# Shaping a minibinder against a Microbacteriaceae thioredoxin

A lone proline, set in a loop between a leucine and a glutamate, marks the surface considered here on a thioredoxin from Microbacteriaceae. The helices nearby carry a mixture of aliphatic, polar and charged side chains.

Target sequence: MEKTDGSGSVALELYSTSFCGACRRTRAVLDRVRQLLPEITVIEHDVAFEPHLAEARGIRSTPTVIVRGAGGAETMRADGVPTIDHVLVAVARAMDAASAGSHGALPASRDQNSGVHRSPR

Starting sequence of the 65-residue minibinder: MFSREQLRRFIRQMRRDDPGLLEPFLKALGLRNYRPILEAFERATDDETFDRAMDELEREMEARA

The predicted pose of the binder on its target:
Amino acid sequence: MEKTDGSGSVALELYSTSFCGACRRTRAVLDRVRQLLPEITVIEHDVAFEPHLAEARGIRSTPTVIVRGAGGAETMRADGVPTIDHVLVAVARAMDAASAGSHGALPASRDQNSGVHRSPR
Amino acid sequence: MFSREQLRRFIRQMRRDDPGLLEPFLKALGLRNYRPILEAFERATDDETFDRAMDELEREMEARA
Repeated sequence: MEKTDGSGSVALELYSTSFCGACRRTRAVLDRVRQLLPEITVIEHDVAFEPHLAEARGIRSTPTVIVRGAGGAETMRADGVPTIDHVLVAVARAMDAASAGSHGALPASRDQNSGVHRSPR
Repeated sequence: MFSREQLRRFIRQMRRDDPGLLEPFLKALGLRNYRPILEAFERATDDETFDRAMDELEREMEARA
């Protein structure tokens, strides 16, 4: 679908609930990573407020952290409280992999032949 | 792939705010031998030495294939 505008940045998603000490500790870790890498997007979803989204993402416990590449693809998932090193590594790899995978985005001339293929007549 | 501008900004911020995270970040880039790069950034005291460390980092990123 052409409507995905997620090509701008890697996303770090937290699935959490209220009154959750592990979620509080995880939020602190993600805040630290966001301070270090301000170009990423950090999104928190409360699973009680967004149960259909949590179900669609297969969230089975909280906290759950998902790293999503700039194209929208999930590249890492952690159940429980991750270390800052694990989150930083996953985000850095997603940012690097998105650029490596964009090797096919460089040949913008791939679509130049589609307009000429129509025969006269 | 990280642009040079992105890497420069990230590394400057880590060195200022939390230098202990520089090592995990360099490891995340998949460098086979990140320690010379880490040491180069730790010793960098001006823009010239910092840019030399950046050049070495980029060369190592290209070599990791």

Every structure and every effect on binding came from computational prediction, and none was measured. A script chose the changes, making each candidate from the best design so far. The starting binder could not be placed reliably on the target.

## Candidate 1

Met61 to Tyr and Arg64 to Tyr put two aromatic rings on the binder's fourth helix, where neither original residue had a defined partner. The candidate ranked worse than the start and was dropped. Its position was also uncertain, so no contacts could explain the result.

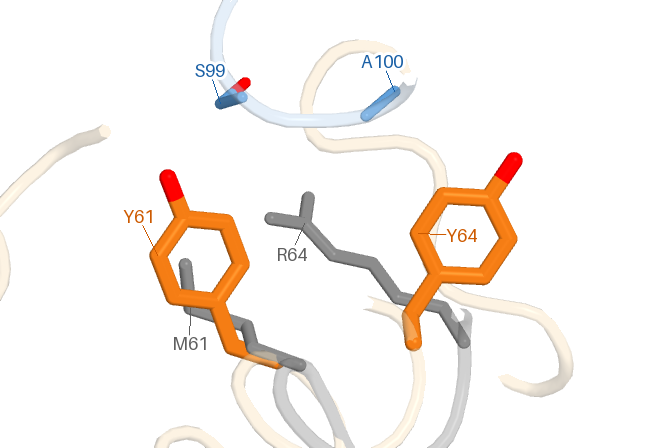
Binder Met61 to Tyr and Arg64 to Tyr near target Ser99 and Ala100, with old side chains gray, new ones orange and target residues blue. Only one of the repeated predictions is pictured each time, with dashes for its possible hydrogen bonds; the text counts only contacts that most of the models share.

## Candidate 2

Arg9 to Ile and Phe10 to Tyr altered the binder's first helix, and Ala28 to Lys its second, again with no established contacts to lose. Predicted binding was reduced, and the starting design was retained. No dependable arrangement of the two proteins emerged to suggest a cause.

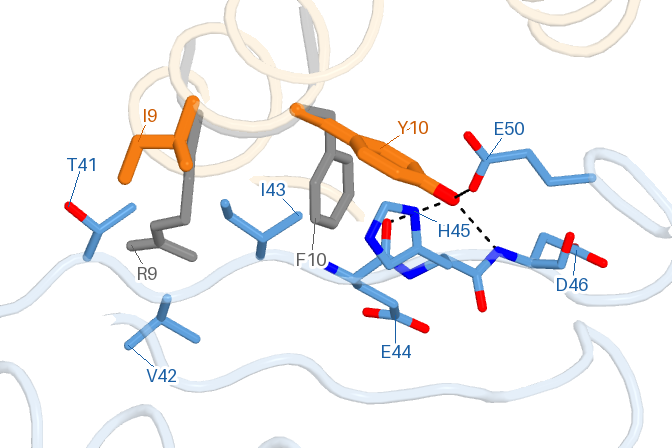
Binder Arg9 to Ile and Phe10 to Tyr, with target Thr41 through Asp46 and Glu50.

## Candidate 3

The binder received Gln13 to Arg in the first helix, Asp18 to Glu in the following loop and Ala28 to Gly in the second helix. None of the old residues had assignable contacts. This candidate scored above the start and became the best design so far.

An interface could now be described. Binder Arg13 hydrogen-bonded to the backbone of target Leu36 and lay against that leucine and Pro38. Binder Glu18 formed a salt bridge with target Arg32 and also rested on Leu36, while binder Gly28 just grazed target Val89, Ala92 and Arg93. Glutamate reaches one methylene farther than aspartate, which may have brought the charges together, and glycine may have allowed a closer approach. Credit belonged to the three changes jointly.

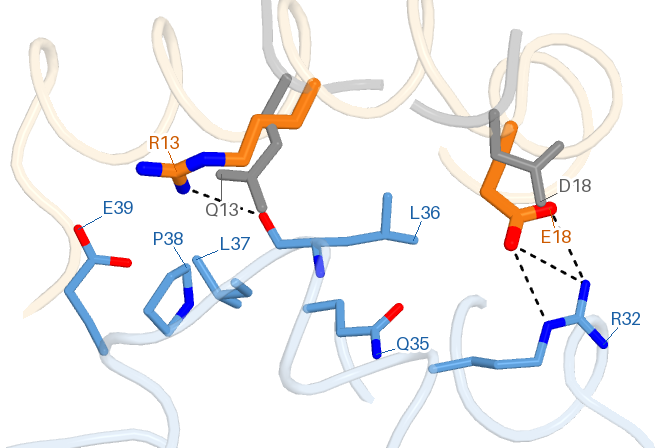
Binder Gln13 to Arg and Asp18 to Glu, with target Arg32, Leu36 and Pro38.

## Candidate 4

Met1 to Leu replaced a binder residue lying against target Ala70, and Glu18 to Arg reversed the charge of the partner of target Arg32. The pair was predicted to be strongly deleterious and was discarded. The binder no longer had a well-defined position, plausibly because an attractive ion pair had become two repelling arginines.

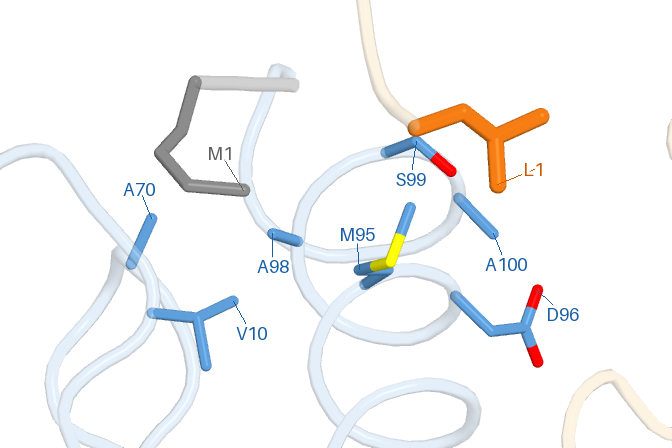
Binder Met1 to Leu, with target Val10, Ala70, Met95 and Ser99.

## Candidate 5

Arg9 to Lys and Glu18 to Arg altered the binder's side of two salt bridges, to target Glu39 and Arg32 respectively. The candidate scored far below the best design so far and could not be positioned with confidence. Since lysine preserved the positive charge at position 9, the reversal at 18, shared with the previous candidate, was the likelier cause.

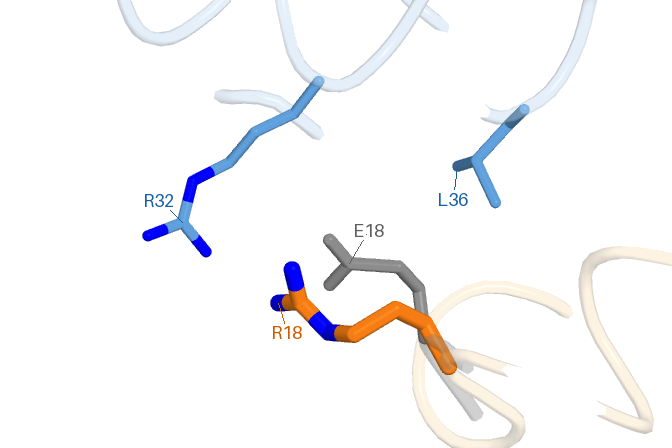
Binder Glu18 to Arg beside target Arg32 and Leu36.

## Candidate 6

Arg9 to Phe removed the binder charge paired with target Glu39, and Leu29 to Ser shortened a second-helix side chain resting on target Ala92. Predicted binding was sharply reduced, and neither change was kept. The complex became indeterminate. A small polar serine would cover the alanine's methyl group poorly, although the missing charge or the added ring could also have mattered.

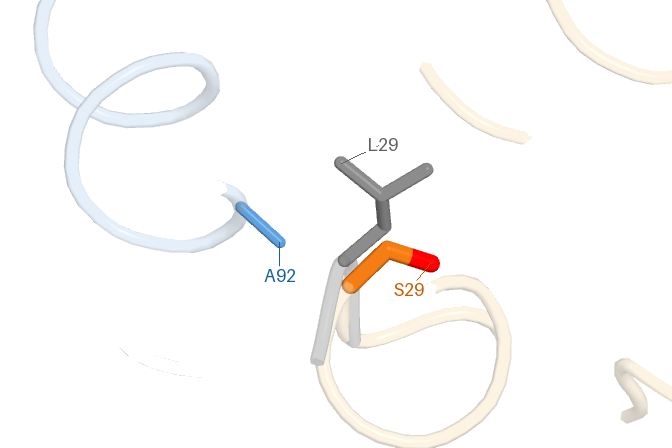
Binder Leu29 to Ser beside target Ala92.

## Candidate 7

Met1 to Leu was combined with Arg13 to Ala. The binder's methionine had touched target Ala70, and its arginine had spanned target Leu36 and Pro38. The candidate ranked worse and was set aside.

Binder Leu1 moved against target Ser99, while Ala13 reached only target Leu36. A methyl side chain cannot donate a hydrogen bond or extend to the proline, which probably accounted for part of the decline.

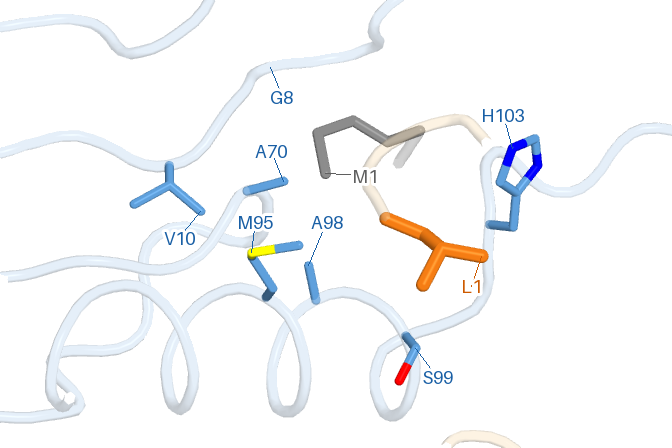
Binder Met1 to Leu, with target Ala70, Met95 and Ser99.

## Candidate 8

Three hydrophobic binder residues changed together: Phe10 to Ile, Leu21 to Ile and Phe25 to Tyr. Phe10 had contacted target Leu36, Leu37, Leu88 and Met95. From the second helix, Leu21 had met target Ile84 and Leu88, and Phe25 target Ala92 and Met95. The combination was predicted to be deleterious and went no further.

The binder shifted. Its Ile10 kept only target Leu36 and Leu88, Ile21 faced target Asp85, and Tyr25 lay on target Asp85, Leu88 and Val89. Binder Phe2 and Gln6 found new partners, but Arg13 lost its hydrogen bond and its contact with target Pro38. Seemingly conservative changes in shape had apparently disturbed the fit across the interface.

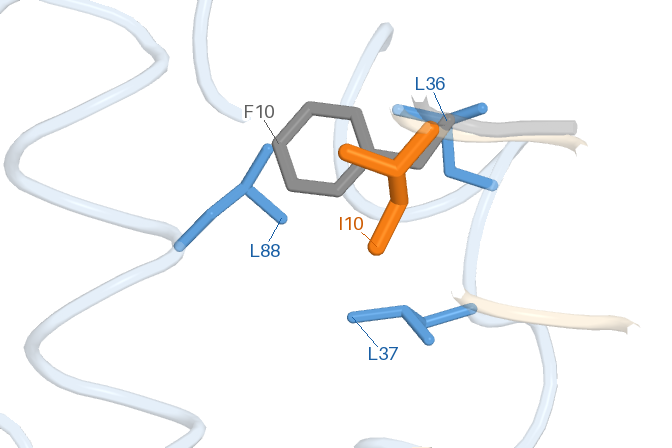
Binder Phe10 to Ile among target Leu36, Leu37 and Leu88.

## Candidate 9

Arg13 to Met removed the binder's hydrogen-bond donor to target Leu36, and Glu18 to Asp shortened the acid paired with target Arg32. This candidate ranked far worse than the best design so far, leaving no trustworthy model of the complex. Negative charge at position 18 was evidently insufficient here, but shorter reach could not be separated from loss of the arginine.

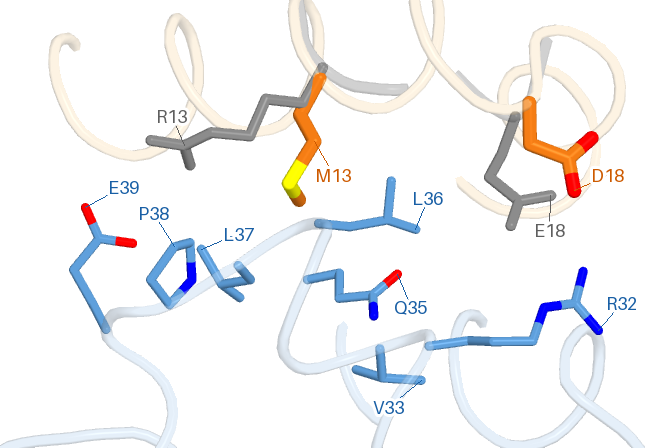
Binder Arg13 to Met and Glu18 to Asp, with target Arg32, Leu36 and Pro38.

## Candidate 10

Met1 to His replaced the binder's contact with target Ala70, and Pro24 to Val replaced a second-helix residue that only brushed target Asp85 and Val89. Predicted binding improved, and both changes were carried forward.

Binder His1 lay against target Gly8 and formed main-chain hydrogen bonds with the backbone of Ser7 and Gly8. Binder Val24 settled against target Asp85. Valine may have filled that space better while restoring the amide hydrogen that proline lacks, though the histidine's share remained unknown.

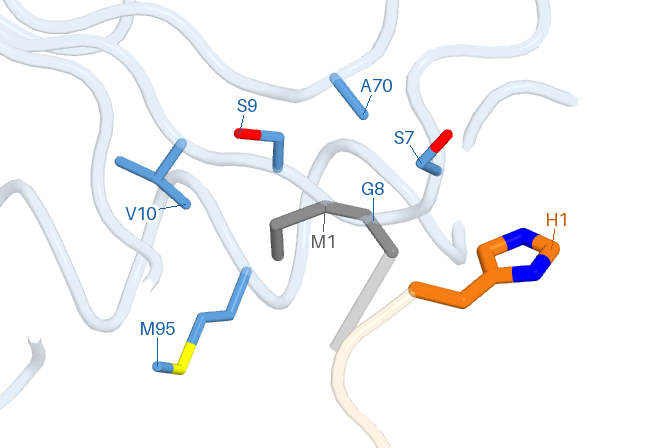
Binder Met1 to His, with target Ser7, Gly8 and Ala70.

## Candidate 11

Phe2 to Met and Phe10 to Asn removed two binder rings. The first, in the N-terminal loop, had touched target Ser9, Val10, Leu37 and Met95, and the second had lain among target Leu36, Leu37, Leu88 and Met95. The pair was predicted to be beneficial and entered the best design so far.

Binder Met2 retained target Met95, while Asn10 touched target Leu37 and hydrogen-bonded to target Glu39. Binder Val24 gained target Leu88, and Phe25 gained target Leu37 and Leu88. In exchange, the binder lost the His1 hydrogen bond to target Gly8, along with the Gln6 packing and Arg9 salt bridge at target Glu39. Removing bulk may have let the second helix take over the leucine patch, with the asparagine amide suiting its polar edge.

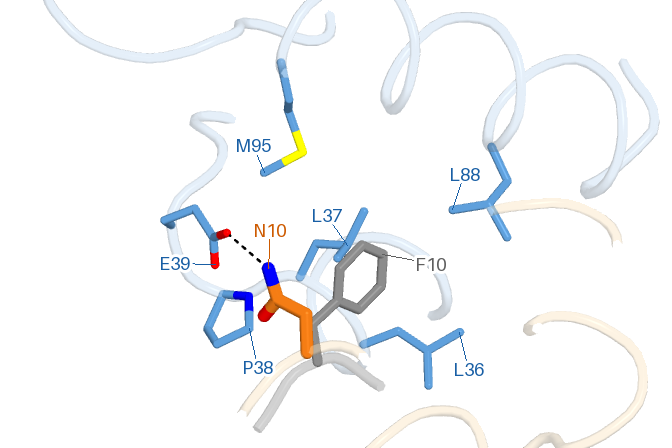
Binder Phe10 to Asn, with target Leu36, Leu37, Glu39, Leu88 and Met95.

## Candidate 12

Gln6 to Met and Arg15 to Lys both fell in the binder's first helix. The glutamine had only skimmed target Glu39, and the arginine had no persistent partner. The candidate ranked better, so both changes were kept.

Binder Met6 lay against target Glu39, perhaps using the methylene groups beneath its charge, while Lys15 still made no lasting contact. Elsewhere, binder Met14 reached target Leu37, and binder Gly28 formed a backbone-to-backbone hydrogen bond with target Arg93. These additions suggested closer seating of both helices.

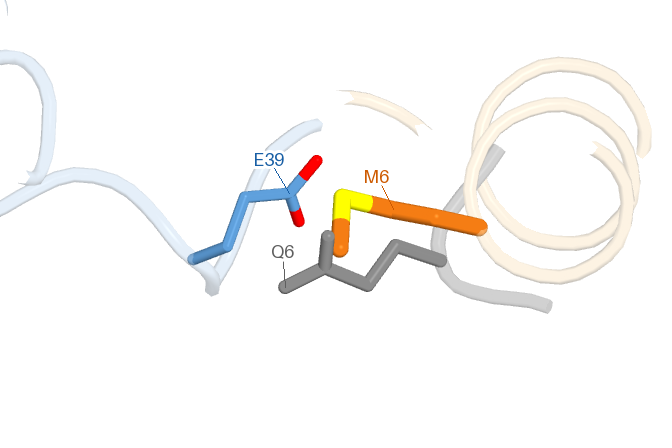
Binder Gln6 to Met beside target Glu39.

## Candidate 13

The next binder changes were His1 to Tyr, Arg13 to Gln and Met14 to Val. By now His1 only grazed target Met95, Ala98 and Ser99. Arg13 still bonded to the backbone of target Leu36, and Met14 covered target Leu36 and Leu37. Predicted binding was greatly reduced, and the set was rejected.

Binder Tyr1 met target Ser99. Gln13 stayed against target Leu36 and Pro38 but bonded to the backbone of target Gln35 instead. Val14 scarcely reached the two leucines, and binder Leu29 lost target Asp96. The short, branched valine, also a poorer helix former than methionine, was a plausible contributor, as was the displaced hydrogen bond.

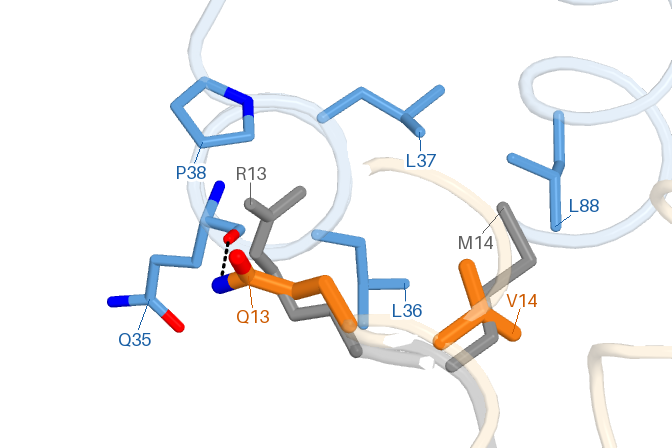
Binder Arg13 to Gln and Met14 to Val, with target Gln35, Leu36, Leu37 and Pro38.

## Candidate 14

Glu18 to Arg reversed the binder charge facing target Arg32, while Phe25 to Asn removed the ring covering target Leu37, Leu88 and Ala92. The candidate scored far below the best design so far, and its placement was unresolved. Charge repulsion and lost hydrophobic cover were both reasonable explanations.

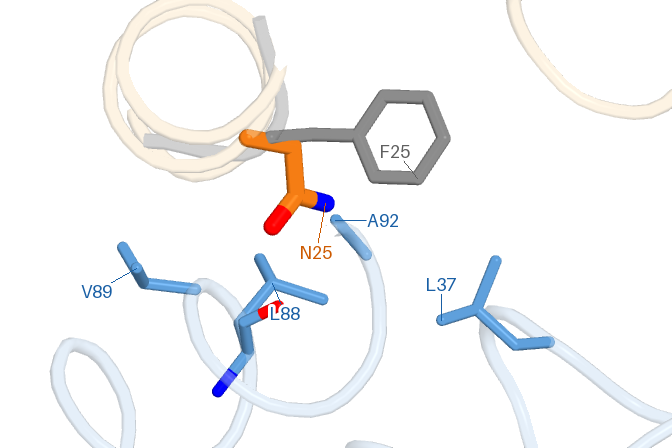
Binder Phe25 to Asn, with target Leu37, Leu88, Val89 and Ala92.

## Candidate 15

Glu18 to Gln neutralized the binder's partner for target Arg32, and Phe25 to Lys put a charge in place of the ring on target Leu37, Leu88 and Ala92. Together they were predicted to be highly deleterious and were not retained. No reliable interface remained. Glutamine has glutamate's length but cannot form a salt bridge, and burying lysine among leucines is costly, so either could have been responsible.

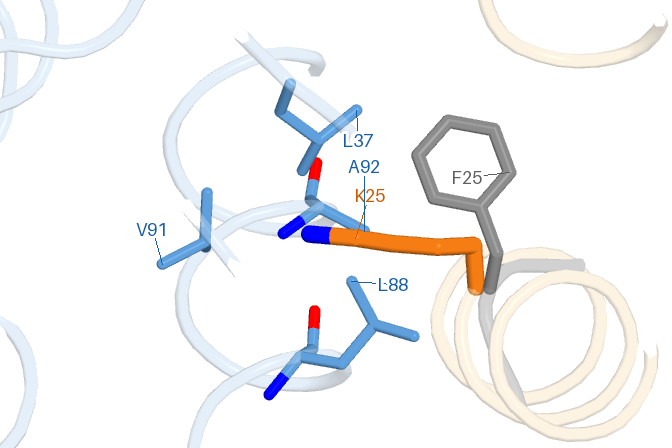
Binder Phe25 to Lys, with target Leu37, Leu88, Val91 and Ala92.

## Candidate 16

Met2 to Tyr enlarged the binder residue touching target Met95, and Phe25 to Trp enlarged the one on target Leu37, Leu88 and Ala92. The candidate ranked much worse and was abandoned. With no settled geometry to inspect, crowding by one or both larger rings could only be conjectured.

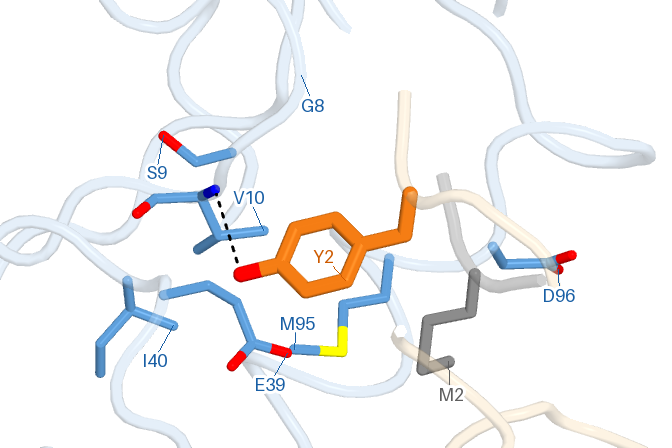
Binder Met2 to Tyr, with target Val10, Glu39 and Met95.

## Candidate 17

His1 to Gln, Asn10 to Tyr and Val24 to Thr were made together. Binder His1 had been marginal to the interface, Asn10 had engaged target Leu37 and Glu39, and Val24 had rested on target Asp85 and Leu88. The candidate scored below the best design so far, which stood.

Binder Gln1 touched target Ser99, Tyr10 kept the hydrogen bond to target Glu39 and reached target Met95, and Thr24 hydrogen-bonded to target Asp85. Binder Arg9 also regained its salt bridge. However, binder Phe25 lost target Leu37, and Leu29 lost target Asp96. The added polar interactions, which compete with water, may not have repaid looser packing of the second helix.

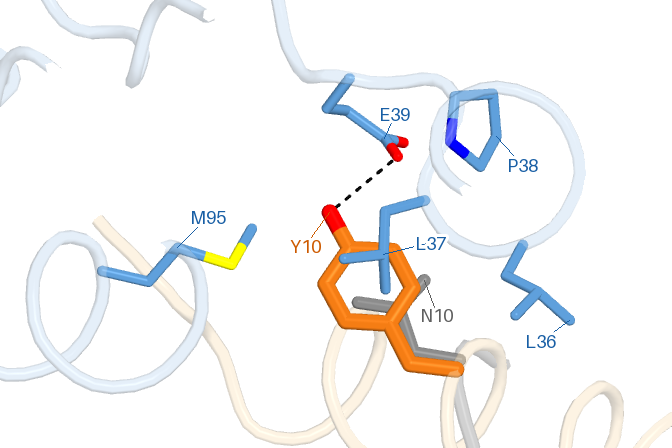
Binder Asn10 to Tyr, with target Leu37, Glu39 and Met95.

## The resulting design

Candidate 12 was the best overall, ranking far better than the start with a confidently predicted interface. It combined the changes from candidates 3, 10, 11 and 12.

Final sequence: HMSREMLRRNIRRMKRDEPGLLEVFLKGLGLRNYRPILEAFERATDDETFDRAMDELEREMEARA

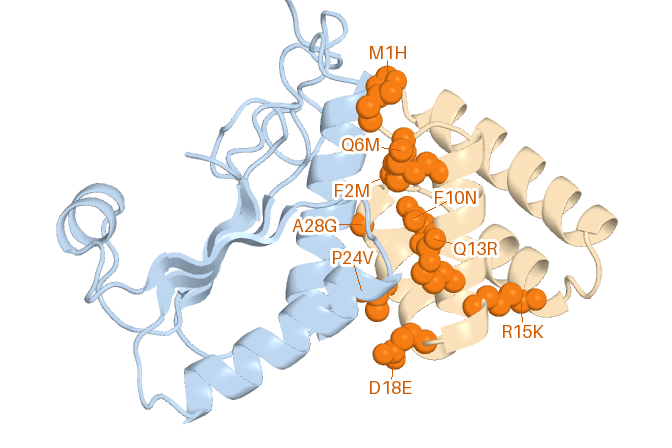
The final complex, with the target pale blue, the binder pale orange and side chains that differ from the start as orange spheres.

## What the target asked of a binder

The predictions favored well-fitted nonpolar cover for target Leu36, Leu37, Ile84, Leu88 and Ala92, supplied by binder Met14, Leu21, Val24, Phe25 and Leu29. Flexible methionines at binder positions 2 and 6 extended this surface to target Met95 and Glu39.

Around that patch, they favored a long acid at binder position 18 for target Arg32, an arginine at 13 for the backbone of target Leu36, and a compact amide at 10 for target Glu39. Binder Gly28 approached the backbone of target Arg93, and binder Arg64 paired with target Asp96.

Because changes always came in groups, these preferences remained inferences. The predictions disfavored combinations that reversed, neutralized or shortened binder Glu18, replaced Arg13, trimmed Met14 or Leu29, or made Phe25 polar, charged or larger. Extra hydrogen bonds and salt bridges appeared to be a poor trade when the binder's second helix lost packing in return.